# Nanobody designs against a Lacticaseibacillus GNAT-family acetyltransferase

Target acetyltransferase: MLREAQFIDLGAIVHLYQQLTAEMATMAPETYRPLTSDNRQYFADYLQNDLARLFVTETAGTLSGFALVVLARTGDNAEFVPQHFAQLIDLYVIPAQRHQGLAKQLMDAVTAFAKSHDATFIQLNVLNANQTAQQVYAKAGFEPVSLILQKPLN

Starting nanobody, numbered sequentially along its chain: DVQLVESGGGLVQPGGSLRLSCAASGRTFSDYDMGWFRQAPGKEREFIGAINWNGNIAYYALSEKGRFTISRDNSKNTLYLQMNSLRPEDTAVYYCAARKGLPLLTSNADYWGQGTLVTVSS

All structures here, and the effect of every sequence change, are computed predictions rather than measurements.

## Design 1: N56D, R99K and P103I

In the starting nanobody, Asn56 of CDR2 shares a backbone hydrogen bond with target Gly75 and rests against target Phe80. In CDR3, Arg99 grazes target Tyr42 and Pro103 lies against target Ile89.

Predicted binding improves, and this design becomes the reference, the best so far and the base for further replacements. Asp56 and Ile103 keep their predecessors' contacts, while Lys99 has no steady partner. The contacts do not explain the gain, and no single replacement can be credited.

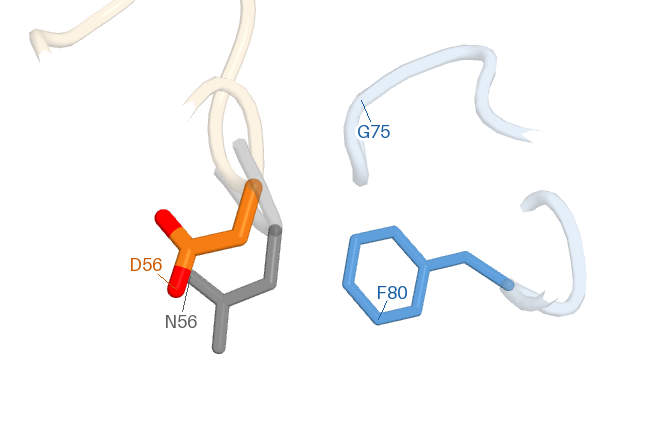
N56D beside target Gly75 and Phe80, with the old side chain in gray, the new one in orange and target residues in blue. These views use one predicted model apiece and draw its polar contacts as dashes; the discussion ignores those that don't recur across predictions.

## Design 2: G55L and D56R

Binder Gly55, in CDR2, lightly touches target Gly75, Asn77 and Phe80. Its neighbor Asp56 bonds to the backbone of target Gly75 and leans on Phe80.

Predicted binding is greatly reduced, so the reference stands. Arg56 keeps both contacts, but Leu55 finds none. In CDR3, Leu102 loses its packing with target Tyr42, and Leu105 its backbone hydrogen bond to target Asn49. A change in CDR2 may therefore unsettle the other loop, though either replacement could be responsible.

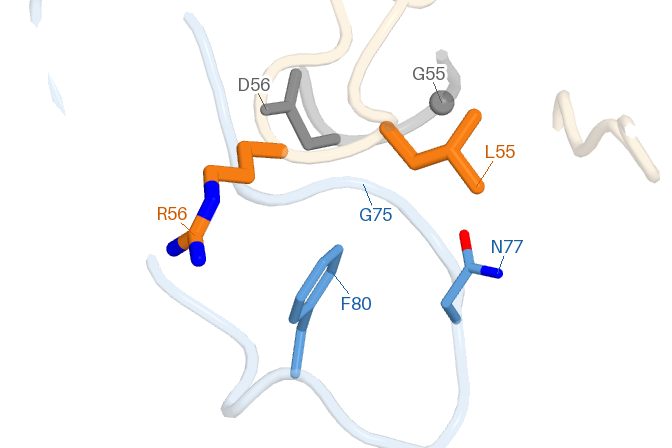
D56R and G55L with target Gly75, Asn77 and Phe80.

## Design 3: I57A, L102M and N108D

Ile57 of CDR2 sits against target Phe85. In CDR3, Leu102 rests on target Tyr42 and Asn108 just reaches target Asp45.

The combination sharply reduces predicted binding and is dropped. All three new residues make only glancing contacts, although binder Leu62 gains packing with target Leu71. Alanine may be too short to cover target Phe85, and Asp108 brings a negative charge near the acidic target Asp45, but these effects cannot be separated.

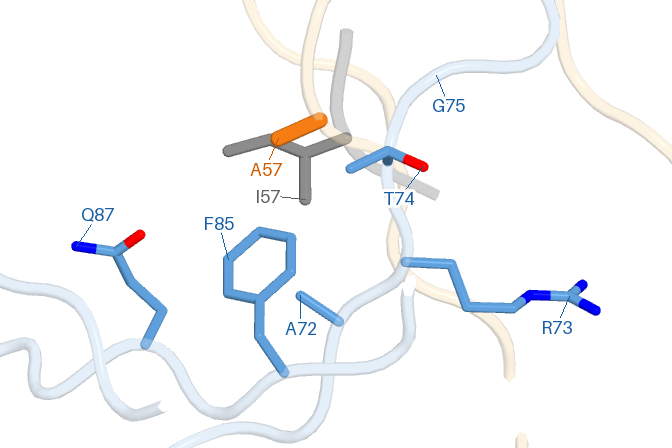
I57A among target Ala72, Arg73, Thr74, Gly75, Phe85 and Gln87.

## Design 4: I57V and L102D

Binder Ile57, which lies against target Phe85, is shortened by one carbon. Binder Leu102, on target Tyr42, becomes acidic.

Predicted binding is essentially unchanged, and the reference is kept. Val57 still covers target Phe85, whereas Asp102 only brushes Tyr42. This suggests that a smaller branched hydrophobe suffices at position 57 and that leucine's packing at 102 adds little.

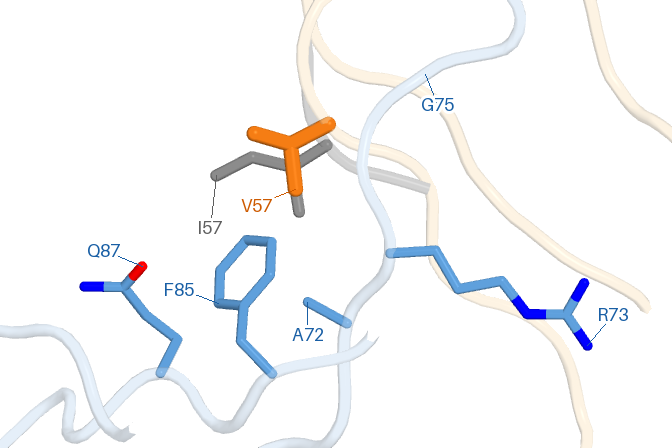
I57V with target Phe85 and nearby Ala72, Arg73, Gly75 and Gln87.

## Design 5: D56R, L105R and N108D

Leu105 of CDR3 nestles against target Tyr46 and Val70, and its backbone bonds to target Asn49. Binder Asp56 contacts target Gly75 and Phe80, and binder Asn108 grazes target Asp45.

Predicted binding is greatly reduced, and the design is set aside. The nanobody cannot be placed reliably, so no new contacts can be read. Putting arginine into leucine's largely nonpolar site is a plausible cause, though the other replacements may contribute.

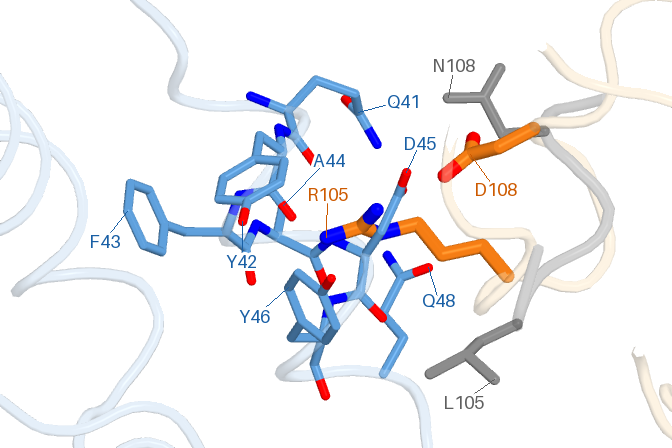
L105R and N108D, overlaid on the reference pose, near target Tyr42, Asp45, Tyr46 and Gln48.

## Design 6: G101R

Gly101 of CDR3, which has no steady contact with the target, receives a long, positively charged side chain.

This reduces predicted binding, and the reference keeps glycine. Arg101 finds no lasting partner either. In this version of the loop, it may cost backbone freedom while offering nothing in return.

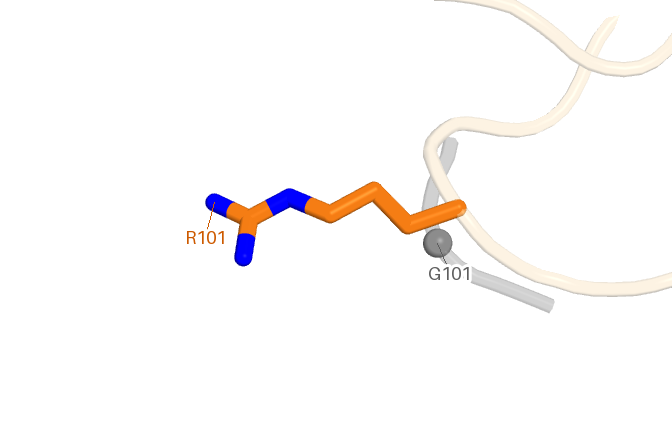
G101R, with the old binder overlaid on the new pose and no target residue close enough to draw.

## Design 7: L102G

Binder Leu102 rests on target Tyr42, and the replacement removes its side chain altogether.

Predicted binding is improved, making this the new reference. Gly102 has no steady target contact, so the gain has no direct explanation at the interface. Since aspartate also gave up most of this packing without a gain, glycine's small size or flexibility may be what helps CDR3 settle.

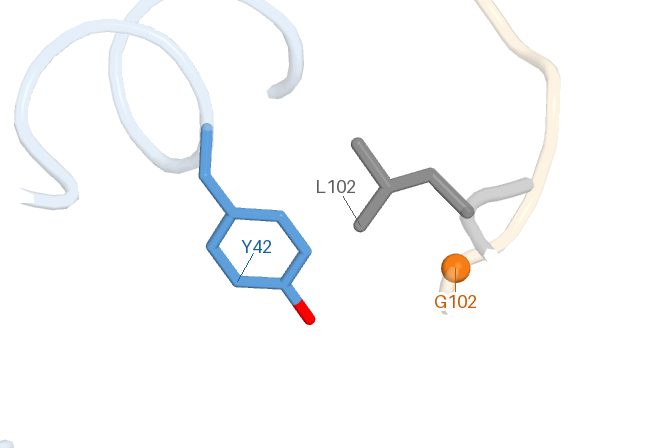
L102G next to target Tyr42.

## Design 8: Y59I

Tyr59 of CDR2 lies across target Val70 and Ala72 and forms a hydrogen bond with target Gln87.

A large reduction in predicted binding follows, and tyrosine stays. No dependable binding arrangement emerges. Isoleucine is hydrophobic but lacks the flat ring, reach and hydroxyl of tyrosine, so hydrophobicity alone appears insufficient on this strand surface.

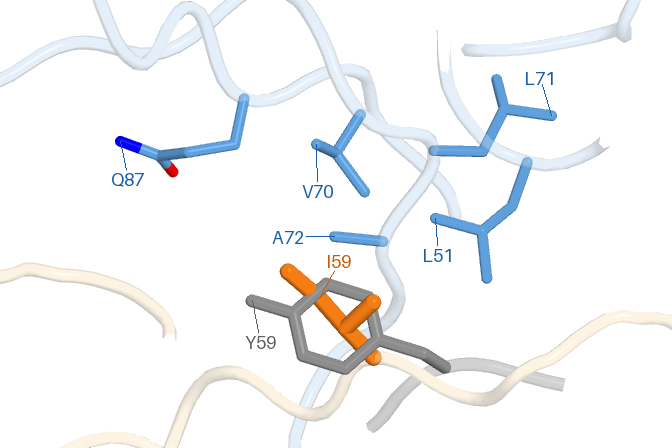
Y59I with target Leu51, Val70, Leu71, Ala72 and Gln87.

## Design 9: W53P and G101R

Neither Trp53 in CDR2 nor Gly101 in CDR3 touches the target consistently. G101R is now made next to binder Gly102.

Together they improve predicted binding, and both enter the reference. Pro53 makes no steady contact, but Arg101 hydrogen-bonds to target Asn39 and lies against target Tyr42. The backbone of binder Ile103 also gains a bond to target Tyr46. Removing Leu102 may have opened room for arginine beside the tyrosine ring, which would explain the contrast with design 6. A contribution from W53P cannot be excluded.

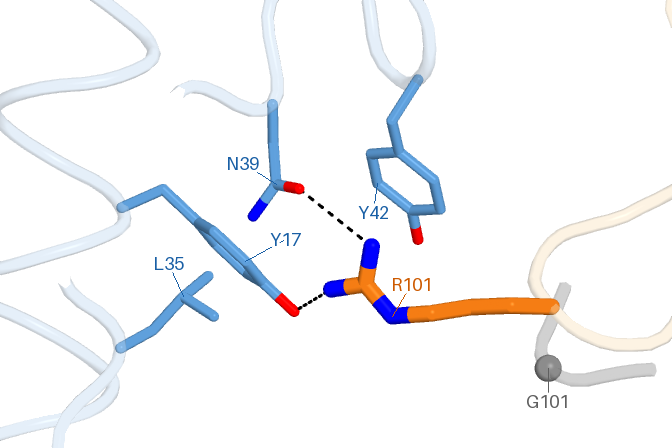
G101R with target Tyr17, Leu35, Asn39 and Tyr42.

## Design 10: A58W and R101L

Ala58 of CDR2 pairs its backbone with that of target Arg73. Binder Arg101 engages target Asn39 and Tyr42.

Predicted binding is much reduced, and neither replacement is kept. The nanobody docks differently: Trp58 packs and backbone-bonds with target Gly75, and Leu101 meets target Ile148. A bulky ring at the backbone pairing and the loss of arginine's hydrogen bond could both disfavor the earlier arrangement.

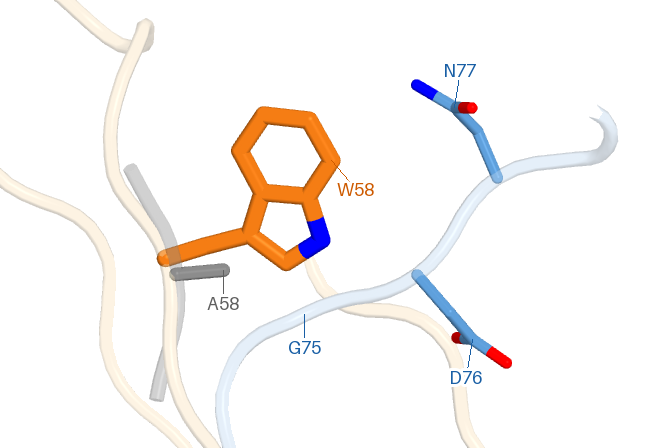
A58W near target Gly75, Asp76 and Asn77, with the old binder overlaid on the new pose.

## Design 11: D56R, K99H and I103T

Binder Asp56 holds its backbone bond to target Gly75, and binder Lys99 now forms a salt bridge with target Asp45. Binder Ile103 packs against target Tyr46 and Val70, with a backbone bond to the tyrosine.

The reference stays, because predicted binding is greatly reduced. In a shifted pose, Arg56 forms a salt bridge with target Glu79, His99 has no steady partner, and Thr103 touches target Gln87 and bonds to Asn125. Binder Arg101 and Leu105 lose their hydrogen bonds to target Asn39 and Asn49, respectively. The new polar contacts apparently cannot make up for the disrupted grip of CDR3.

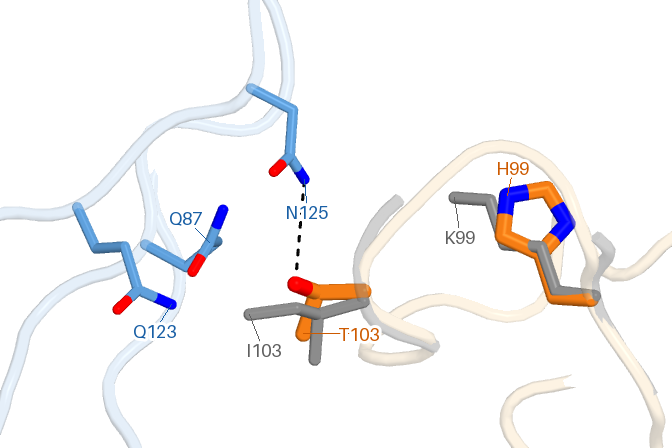
I103T and K99H with target Gln87, Gln123 and Asn125, the old binder overlaid on the new pose.

## Design 12: Y59I

This replacement recurs in a reference that carries Pro53 and Arg101. Here binder Tyr59 covers target Val70 and Ala72 without a steady bond to Gln87.

Again predicted binding is greatly reduced, and tyrosine is retained. The nanobody has no reliable placement. The added CDR3 contacts do not compensate, and the result suggests that the ring matters even when its hydrogen bond is absent.

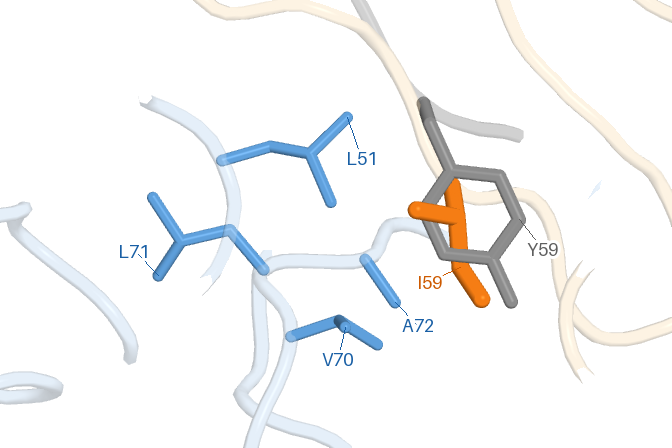
Y59I with target Leu51, Val70, Leu71 and Ala72.

## Design 13: D33N

Asp33 of CDR1 has no steady target contact. Asparagine preserves its shape while removing its negative charge.

The result is improved predicted binding and a new reference. Asn33 also has no steady contact, but binder Tyr59 regains its hydrogen bond to target Gln87. The effect is probably indirect, through loop arrangement or less repulsion from a site containing target Asp45, Asp50 and Asp76.

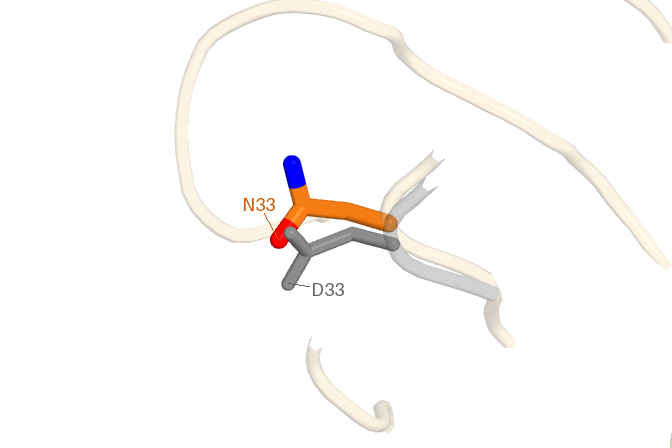
D33N, with no target residue near enough to be drawn.

## Design 14: D56L, R101L and T106R

Binder Asp56 contacts target Gly75 and Phe80, and binder Arg101 contacts target Asn39 and Tyr42. Thr106 of CDR3 both touches and hydrogen-bonds to target Asp45.

Predicted binding is reduced by a wide margin, and the design is discarded. Leu56 preserves the old contacts, and Arg106 makes a salt bridge with target Asp45 and a hydrogen bond to Gln48. However, Leu101 disengages, binder Tyr59 loses its bond to target Gln87, and binder Asn108 no longer packs against target Asp45. These losses may outweigh the new salt bridge.

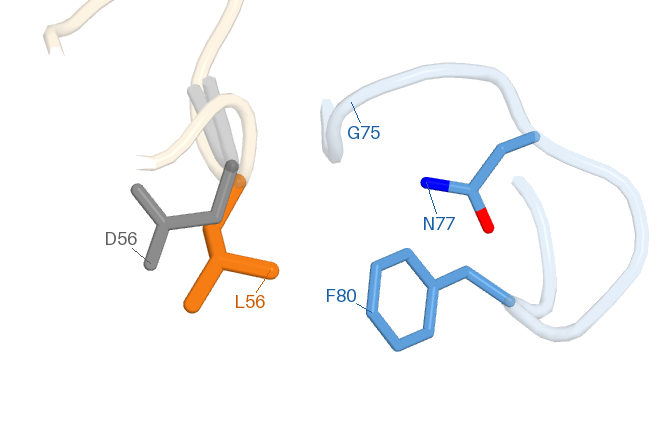
D56L beside target Gly75, Asn77 and Phe80.

## Design 15: N54S, R101G and G102P

Asn54 of CDR2 has no steady partner. In CDR3, Arg101 holds target Asn39 and Tyr42, while Gly102 skims target Tyr42 and Tyr46.

These replacements reduce predicted binding and are not carried forward. Pro102 rests on target Tyr42, but Ser54 and Gly101 make no lasting contact. Binder Ile103 loses its bond to target Tyr46 and its packing with Val70, and binder Asn108 its packing with target Asp45. Losing arginine, stiffening the loop, or both may be responsible.

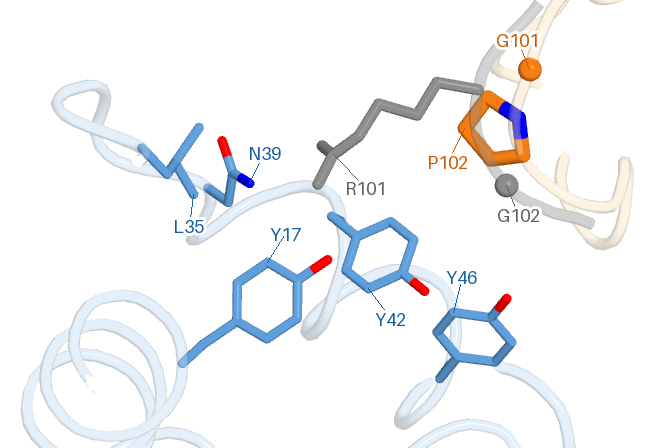
G102P and R101G with target Tyr17, Leu35, Asn39, Tyr42 and Tyr46.

## Design 16: A58V

Binder Ala58, whose backbone bonds to that of target Arg73, takes a modestly larger, branched side chain.

Predicted binding is about unchanged, so the reference keeps alanine. Val58 preserves the bond and adds packing against target Arg73 and Gly75. There seems to be room for valine, but the extra contact brings no evident benefit.

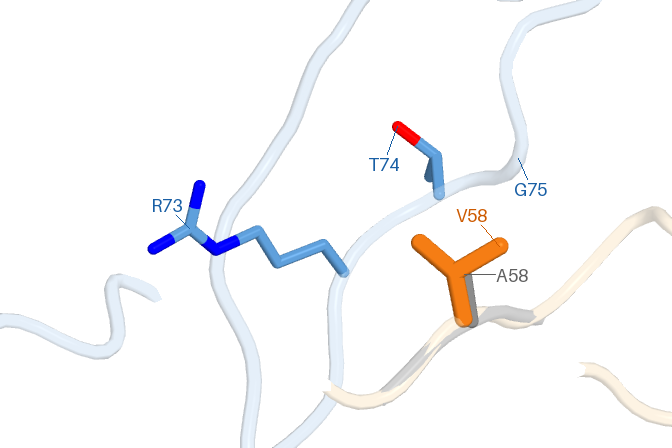
A58V alongside target Arg73, Thr74 and Gly75.

## Design 17: G55T, Y59F and N108T

Binder Gly55 grazes target Gly75 and Asn77. Binder Tyr59 covers target Val70 and Ala72 and bonds to Gln87, while binder Asn108 packs and hydrogen-bonds with target Asp45.

Predicted binding is severely reduced, leaving the reference in place. No trustworthy pose is found. Phenylalanine lacks the hydroxyl, threonine at 55 may restrict the CDR2 backbone, and threonine at 108 may not reach target Asp45. Any of these could contribute.

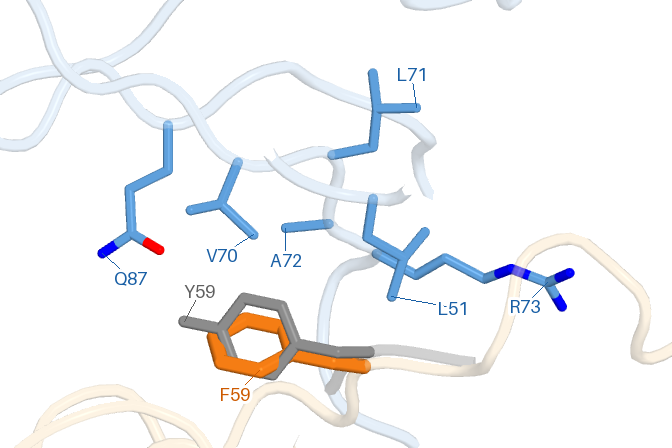
Y59F, overlaid on the reference pose, with target Leu51, Val70, Leu71, Ala72, Arg73 and Gln87.

## Design 18: A58W

Tryptophan replaces binder Ala58, the backbone partner of target Arg73, this time with no other change.

Predicted binding is greatly reduced, and alanine remains. Trp58 lies against target Thr74 and Gly75 but loses the bond to Arg73. Binder Asp56 also loses its backbone bond to target Gly75, and framework Thr69 its contact with target Asp76. Since valine is tolerated, the likely problem is bulk that pries the paired backbones apart.

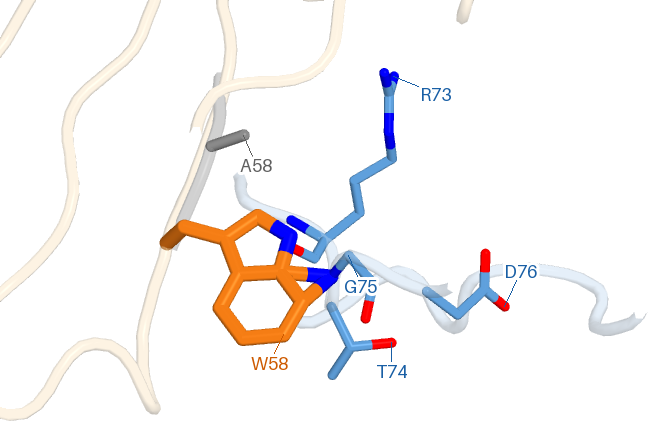
A58W with target Arg73, Thr74, Gly75 and Asp76.

## The resulting nanobody

Design 13 is the best overall, carrying D33N, W53P, N56D, R99K, G101R, L102G and P103I. Its predicted binding is greatly improved over the start, and its interface is modelled with confidence.

Final sequence: DVQLVESGGGLVQPGGSLRLSCAASGRTFSDYNMGWFRQAPGKEREFIGAINPNGDIAYYALSEKGRFTISRDNSKNTLYLQMNSLRPEDTAVYYCAAKKRGILLTSNADYWGQGTLVTVSS

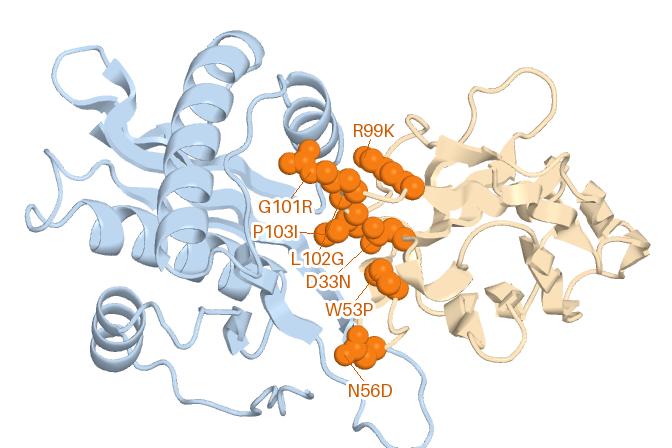
The whole final complex, with the target in pale blue, the binder in pale orange and side chains that differ from the start as orange spheres.

## What this target wants from a binder

The predictions favor a CDR2 whose backbone pairs with the target, position 56 with Gly75 and position 58 with Arg73. Alanine or valine fits at 58, and isoleucine or valine at 57 covers target Phe85. Binder Tyr59, over target Val70 and Ala72 and within reach of Gln87, is the clearest side-chain preference. Framework Phe47, Tyr60, Leu62 and Thr69 extend the interface, though none is varied.

In CDR3, the predictions favor Arg101 against target Asn39 and Tyr42 when glycine follows at 102. Hydrophobic Ile103 and Leu105 lie against target Tyr46, while binder Lys99, Thr106 and Asn108 offer target Asp45 a positive charge and hydrogen bonds. Away from direct contact, neutral asparagine is preferred to aspartate at binder position 33.

The firmest things to avoid, each tested alone, are tryptophan at 58, isoleucine at 59, and arginine at 101 in the earlier loop with Leu102. Replacing binder Gly55, Leu105, Asn108 or the engaged Arg101, or placing arginine or leucine at 56, also accompanies reduced predicted binding, but only in combinations. Overall, the predictions favor preserving the CDR2 backbone pairing and the CDR3 hydrogen bonds together over adding a new contact at their expense.